# Mutations in a nanobody modelled against a Frankiales thioredoxin-like domain

The nanobody covers a strand of the target, the loops near it and one side of a helix. The target is a thioredoxin-like fold domain-containing protein from a Frankiales bacterium. All structures here are computed, and the effect of each mutation is inferred from those models rather than measured.

Target sequence: MPDRSGSGQRLTVLVSGDCPGCGTARSVAADVARALPAVEVEVVDVDLHGVPSGLAFVGTPTYVLDDRVVSLGNPRAEDLVTLIDGARR

Starting nanobody: QVQLQESGGGLVQAGDSLRLSCAASGRTSSIKVMGWFRQAPGKEREFVAGIFLGYDYTHYADFVKGRFTISRDNVKNTVYLQMNSLKPEDTAVYYCAAAGAPLLVDDEGFYAYWGQGTQVTVSS

Modelled complex:
Amino acid sequence: MPDRSGSGQRLTVLVSGDCPGCGTARSVAADVARALPAVEVEVVDVDLHGVPSGLAFVGTPTYVLDDRVVSLGNPRAEDLVTLIDGARR
Amino acid sequence: QVQLQESGGGLVQAGDSLRLSCAASGRTSSIKVMGWFRQAPGKEREFVAGIFLGYDYTHYADFVKGRFTISRDNVKNTVYLQMNSLKPEDTAVYYCAAAGAPLLVDDEGFYAYWGQGTQVTVSS
């Protein structure tokens, strides 16, 4: 069963080497990690590590909260923080 | 500026189907996500379904349970909500919503543009 208790959330940011916007995605990931220290933030380079199992991958950058794609492309970091913080309620 | 216009609502009987449409006009290149919300009398507005424009990735509220399908017409900037196996509890005003941010979320606060709504009434 997925465990969605409070501060146990995970944000996965999928990036690749030939990816317009992936530099920004790494910055957004860093901003989220700083704003929400309880959230596990991971940047995954799909060229090096492959697409995580169970995802219907459509490109990079892609943002996955737990197991759900929440953004295709770069959101503003503050909007993503608000979304993640709201999902804990 | 983006304008959204819903159509396709009406009065139907339980078990019937309806197809709602939402046409976007104006600065449509600025929107990334479209979705449907609904509001029943005396209740808060709630998310129904959403879709990323440019991709066919979708998200549905749990109550949908496969009965509704969101889709889009890539050329016309139009999204559809196919509603099957309708129940009296689906009676509501259905609103089309759109967002410029590439976030597909069930929180109405992330949607900047809204239609006027279309009434769906499901009688028993």

Numbering is sequential along each chain, with no antibody scheme applied. The target's strand runs from R68 to L72 and leads into a loop containing G73, N74 and P75. Its helix presents D79, T82 and L83, and a separate loop presents A56 and V58.

In the starting model, the binder's CDR2 loop meets the strand and that separate loop through F52, Y55, Y57 and H59. Its CDR3 loop forms backbone hydrogen bonds with the strand and reaches the helix through L103, V105 and F110. Each step makes one mutation in the binder and compares it with the best design so far.

## CDR1 and the rim of the interface

Step 1 considers S30D. Relative to the starting design, predicted affinity is neither raised nor lowered. Neither serine nor aspartate makes a lasting contact with the target from this CDR1 position, so the added charge has no evident partner. The serine stays.

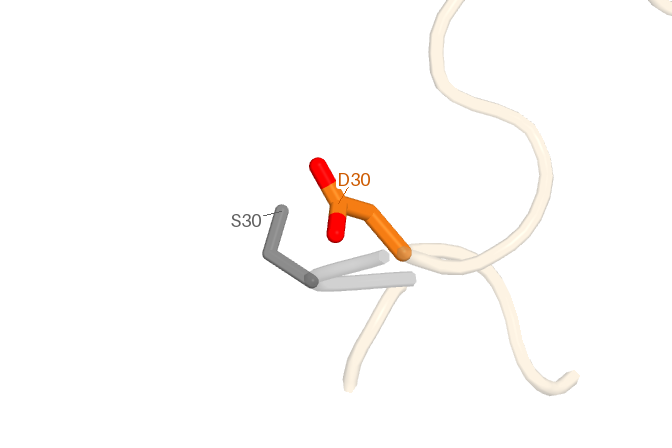
S30D, with no target residue near enough to draw; close-ups show the old side chain in gray, the new one in orange and target residues in blue. Dashes in these pictures mark polar contacts in a single prediction; the text goes by what most predictions agree on, which may be fewer bonds.

Step 2 gives the mutant A101R, and modelled binding is preserved. The CDR3 alanine has no stable contact, whereas arginine forms a salt bridge with target D79 and also comes close to the like charge of target R76. Binder F52 and L103 gain contacts with target V70 and L80, respectively, while binder F110 loses target T82. These gains and costs may cancel, and the mutation is not kept.

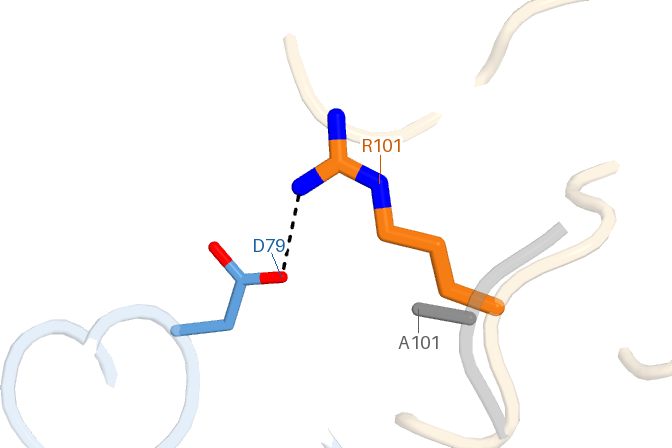
A101R beside target D79.

## CDR3 along the strand and helix

The predicted outcome of step 3, V105R, is a large loss of binding. Valine rests against target L83 on the helix, but with arginine the binder has no reliably modelled position on the target. A charged group is probably a poor fit beside this hydrophobic residue.

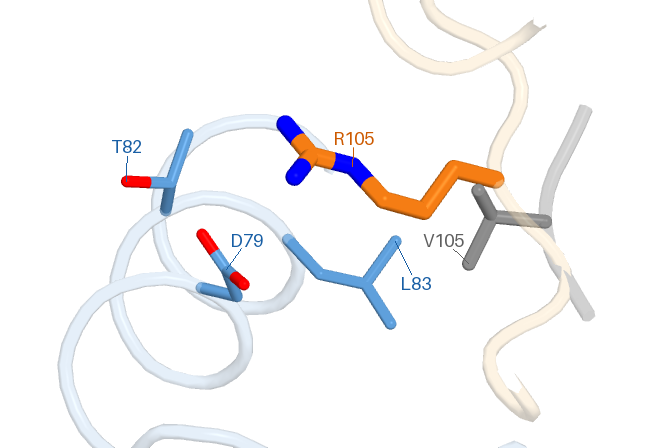
V105R with target D79, T82 and L83.

Step 4 sets P102V against the starting design, and the predicted advantage lies heavily with the starting design. Proline lies against target N74 and P75, and its backbone hydrogen-bonds to target S71 and L72. The valine variant yields no dependable complex. Because the proline ring restricts the backbone, it may hold CDR3 in the shape these contacts require.

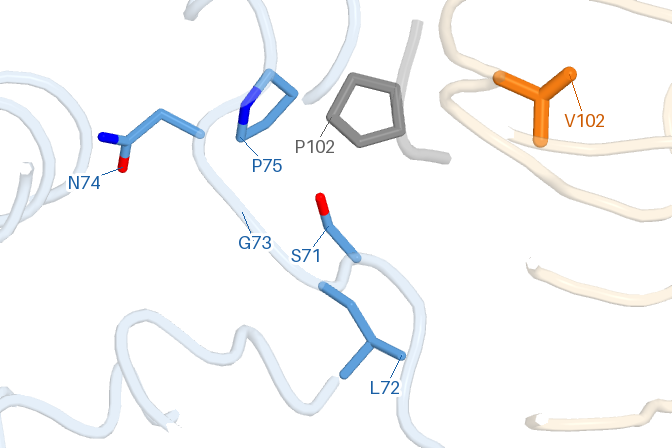
P102V with the target segment from S71 to P75.

Swapping in L103G at step 5 is expected to leave an about equally good binder. Leucine touches target S71, P75 and D79, while glycine gives these up and forms a backbone hydrogen bond with target V70. Binder P102 gains contact with target D79 and L80, and binder Y57 with target L72. Binder F52 and P102 lose interactions with target S71, and binder H59 leaves target R68. The rearrangement appears to offset the missing side chain without improving on it, so leucine stays.

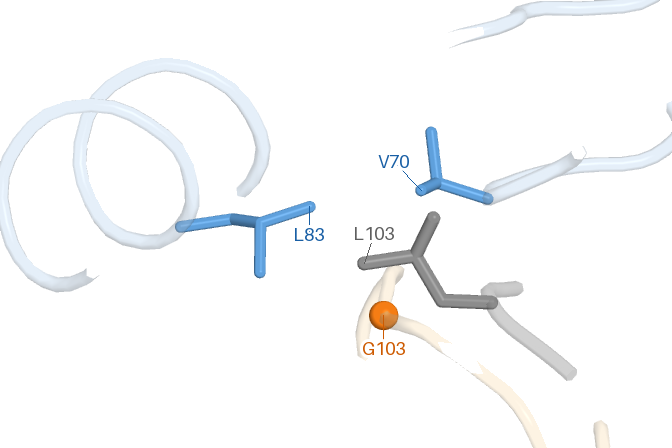
L103G with target V70 and L83.

The prediction for step 6 is that L104H greatly weakens binding. Leucine uses its backbone to hydrogen-bond with target R68 and V70, and the histidine variant has no well-defined placement. Histidine could make the same backbone bonds, so the contacts do not explain the loss.

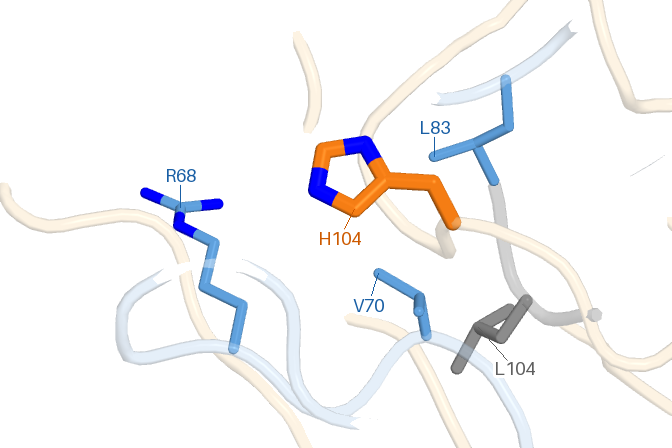
L104H with target R68, V70 and L83.

## CDR2 and neighbouring CDR1

Step 7 considers G54D, and predicted affinity is raised. Neither glycine nor aspartate holds a contact with the target, but nearby binder Y57 now reaches target L72. The effect is probably indirect, perhaps through the shape of CDR2, since aspartate allows less backbone freedom than glycine. G54D is carried forward, and this variant becomes the best design so far.

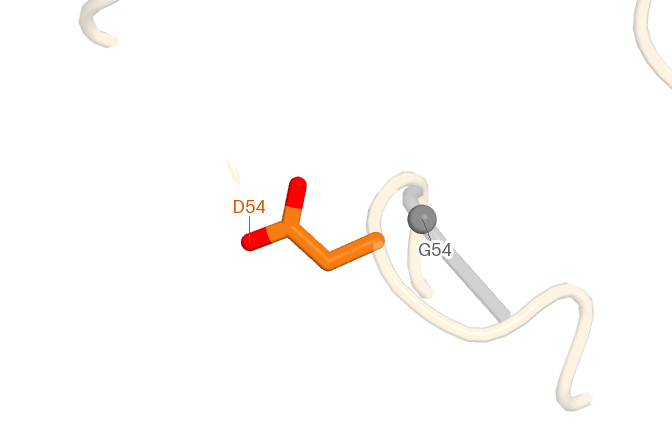
G54D, with no target residue close enough to be drawn.

In the step 8 mutant, F52Y, computed binding is sharply diminished. Phenylalanine sits against target S71 and L72, whereas tyrosine gives no trustworthy arrangement of the complex. The two differ only by a hydroxyl at the tip of the ring, which may lack room or a hydrogen-bond partner against the strand.

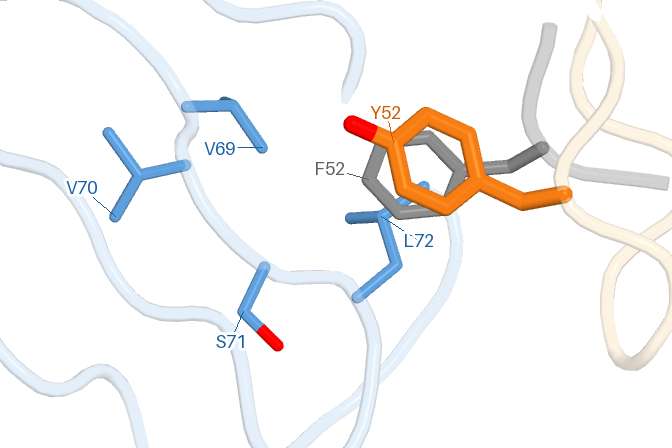
F52Y with target V69, V70, S71 and L72.

The outcome of step 9, K32N, is a large predicted loss of binding. The CDR1 lysine has no persistent contact with the target, yet the asparagine variant cannot be placed reliably. The contacts offer no explanation, although lysine may support the binder's own loops.

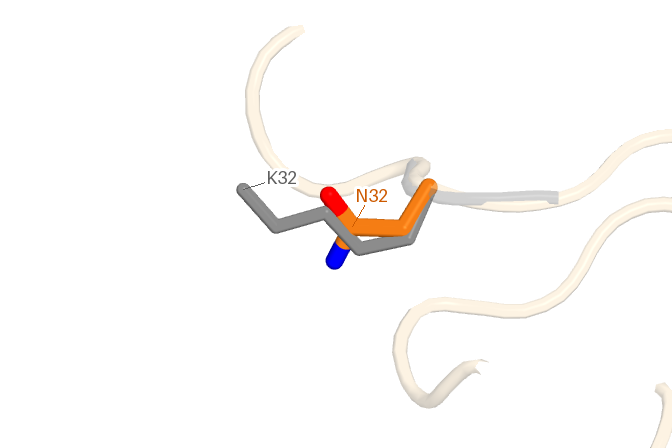
K32N, with no target residue within drawing range.

## CDR3 between the strand and helix

Step 10 compares L103G with the best design so far, which now carries G54D, and the predicted advantage goes to the design with leucine. Glycine again trades contacts with target P75 and D79 for a backbone hydrogen bond to target V70, and the binder shifts on the surface. Binder Y55 gains contact with target G59 and a hydrogen bond to the backbone of target T60. Binder F52 exchanges target S71 for V69, and binder H59 loses both its hydrogen bond and its packing with target R68. A mutation that is neutral in one background can therefore carry a cost in another.

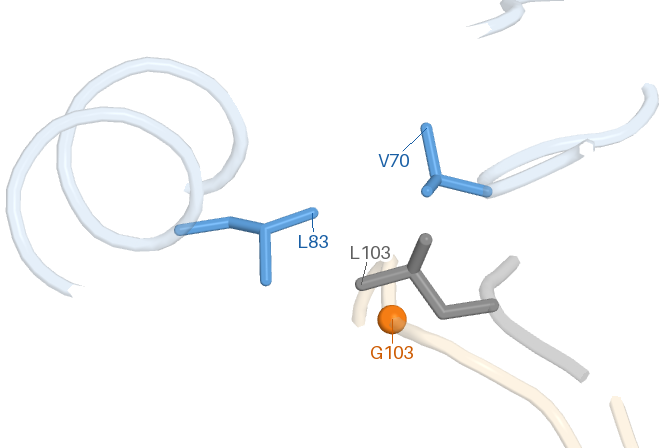
L103G in the G54D background, with target V70 and L83.

Swapping in L103N at step 11 is predicted to leave a much weaker binder. Leucine's contacts with target P75 and D79 give way to a complex with no settled geometry. Asparagine is close to leucine in size but polar, and burying its amide may cost more than having no side chain here at all.

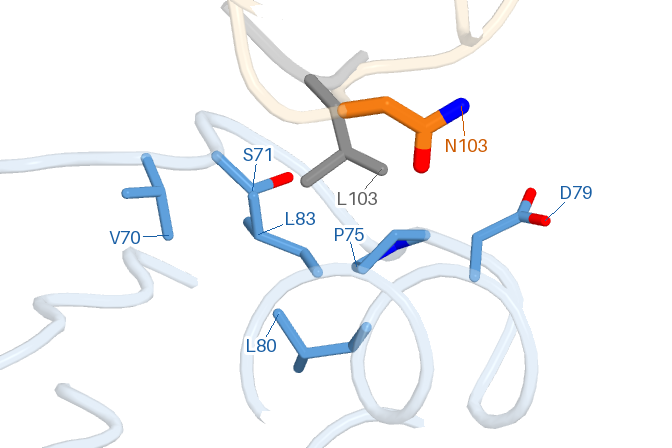
L103N with target V70, S71, P75, D79, L80 and L83.

## CDR2 over the strand

The prediction for step 12 is that F52W greatly strengthens binding. Phenylalanine covers target S71 and L72, and tryptophan extends that coverage to V69 and V70. Binder L103 also gains target V70, and binder D106 forms a salt bridge with target R68. The broad indole ring seems to fit the strand more fully and help seat CDR3. Since this larger ring is accepted, tyrosine's result more likely reflects its hydroxyl than bulk alone. F52W joins G54D in the best design so far.

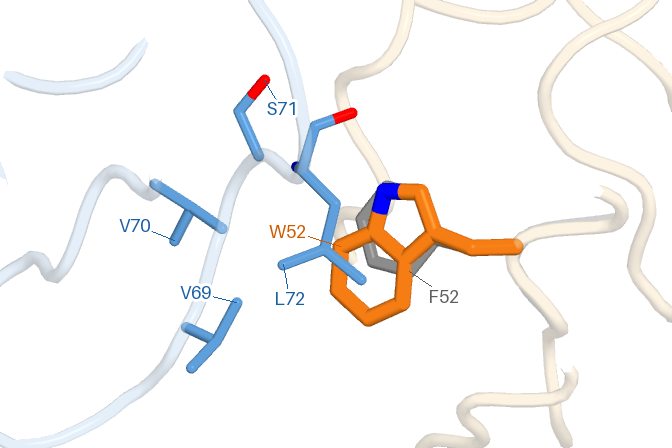
F52W with target V69, V70, S71 and L72.

## CDR3 from the strand to the helix

Step 13 considers L104K. Relative to the best design so far, predicted affinity is greatly lowered. Leucine makes a backbone hydrogen bond with target V70, while the lysine variant has no credible docked position. Charge near target R68 could contribute, but it would not readily account for the earlier histidine result.

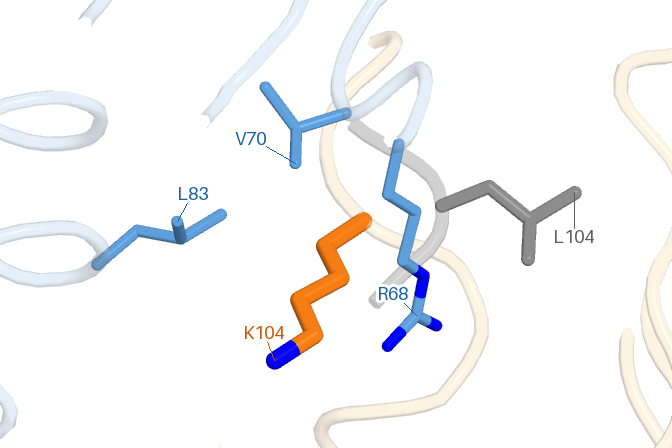
L104K with target R68, V70 and L83.

In the step 14 mutant, L104Y, modelled binding is also severely diminished. The same backbone bond to target V70 is at stake, and again no reliable complex emerges. With histidine, lysine and tyrosine all disfavored, leucine's nonpolar, branched shape may be what holds this stretch of CDR3 in register with the strand. The contacts alone do not establish this.

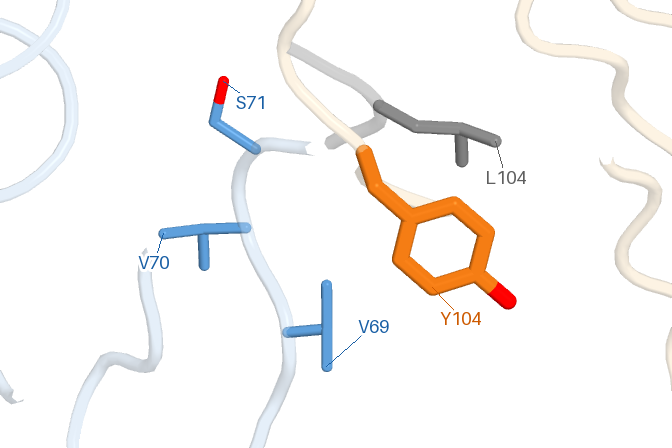
L104Y with target V69, V70 and S71.

The computed outcome of step 15, L103N in the design carrying W52, is a large loss of binding. Leucine now touches target V70, S71, P75 and D79, and asparagine again leaves the binder's placement uncertain. The broader CDR2 contact evidently does not make up for a polar residue here.

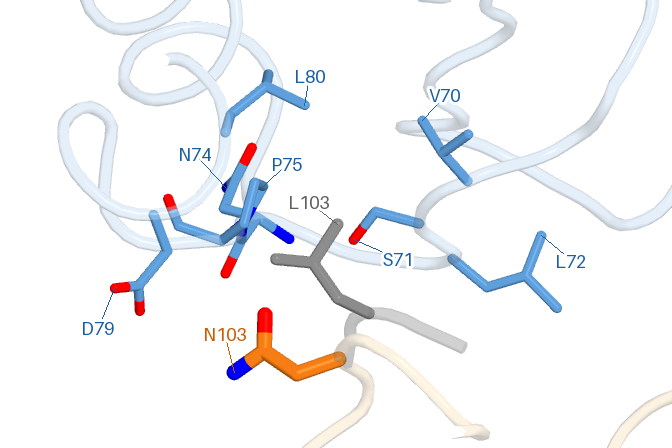
L103N in the W52 background, with target residues including V70, S71, P75 and D79.

Step 16 sets L103R against the best design so far, and the predicted advantage lies strongly with the existing design. Arginine replaces the same leucine contacts and gives no convincing complex, despite the acidic target D79 nearby. Together with the asparagine and glycine results, this suggests a site that prefers a hydrophobic side chain and tolerates an empty space better than a polar group.

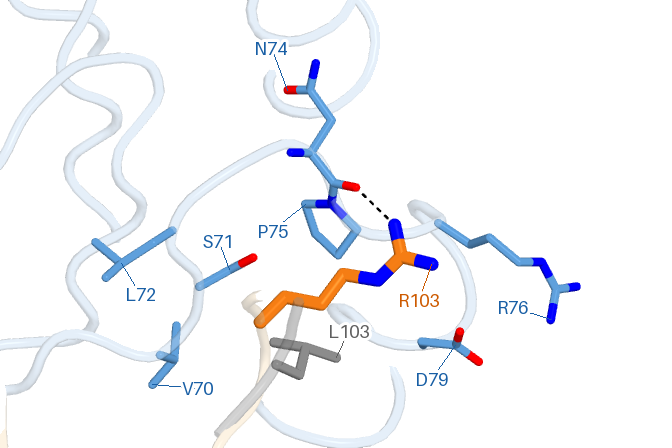
L103R with target residues including V70, P75, R76 and D79.

Swapping in V105Y at step 17 is expected to leave binding about as strong as before. Valine contacts target V70 and L83. Tyrosine retains both and adds target R68, while binder L103 loses target V70. The position apparently has room for a ring, which points to charge rather than size as the difficulty with V105R. Valine is retained.

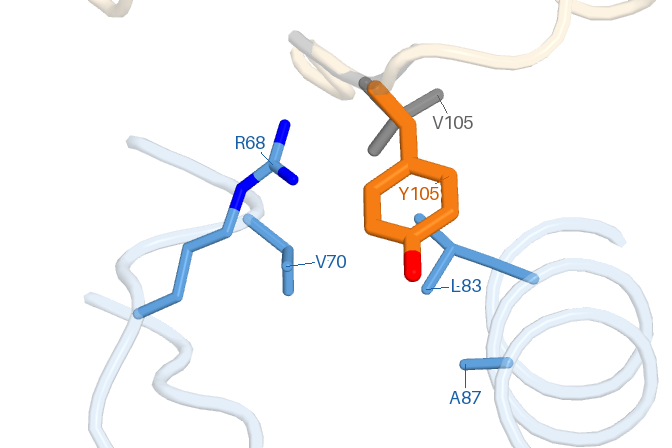
V105Y with target R68, V70, L83 and A87.

The prediction for step 18 is that F110R weakens binding substantially. Phenylalanine lies across target D79, T82 and L83. Arginine still touches D79 and T82 and forms a salt bridge with D79, but it loses L83, and binder V105 loses target V70. The ion pair appears to be a poor substitute for hydrophobic cover of the helix.

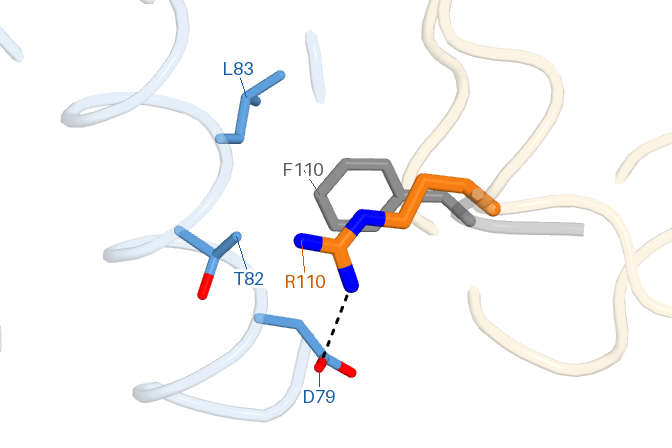
F110R with target D79, T82 and L83.

## CDR2 at the neighbouring loop

Step 19 considers Y57L, and predicted affinity falls steeply. Tyrosine spans target A56, V58 and L72, whereas the leucine variant cannot be positioned with any certainty. Leucine is hydrophobic too, so the reach and flat face of the ring are probably what bridge the target's loop and strand. Tyrosine stays.

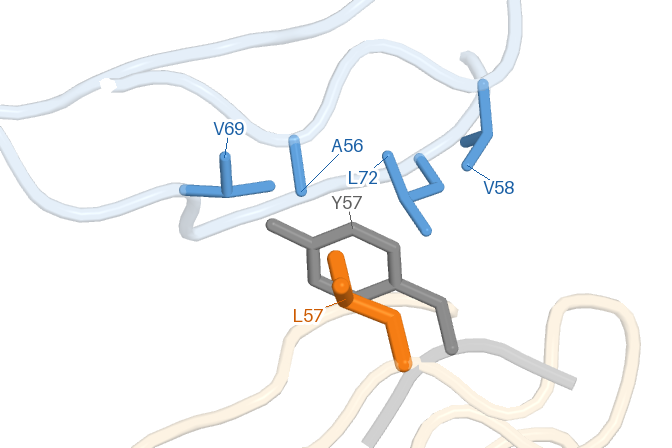
Y57L with target A56, V58, V69 and L72.

## The resulting design

The best design overall carries G54D and F52W. It is predicted to bind far better than the starting nanobody, and its interface is modelled with confidence.

Final nanobody: QVQLQESGGGLVQAGDSLRLSCAASGRTSSIKVMGWFRQAPGKEREFVAGIWLDYDYTHYADFVKGRFTISRDNVKNTVYLQMNSLKPEDTAVYYCAAAGAPLLVDDEGFYAYWGQGTQVTVSS

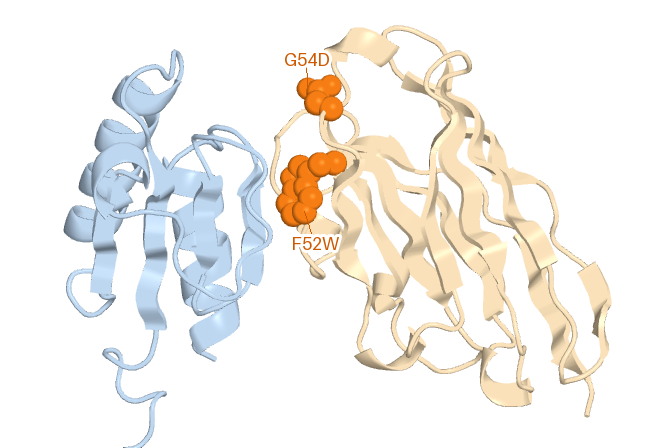
The whole final complex, with the target in pale blue, the binder in pale orange and the side chains that differ from the start as orange spheres.

## What the target wants from a binder

The predictions favor broad aromatic cover from CDR2. Tryptophan at binder position 52 spans the target strand from V69 to L72, and tyrosine at 57 bridges target A56, V58 and L72. Aspartate at 54 helps without a contact of its own. Binder Y55 touches target V58 and L72, and binder H59 and D106 engage target R68, although these three positions remain untested.

In CDR3, the models favor proline at 102 against the target loop and leucine at 103 between strand and helix. They also favor leucine at 104, whose backbone pairs with target V70, valine or tyrosine at 105 against target V70 and L83, and phenylalanine at 110 on the helix.

The predictions argue against polar or charged residues at binder positions 103 and 104, arginine at 105 or 110, tyrosine at 52 and leucine at 57. They also support keeping binder P102 and K32, even though the lysine has no steady contact with the target. Neither of the added salt bridges to target D79 brings a predicted gain, so this surface appears to reward well-fitted nonpolar packing around the strand more than extra charge near the helix.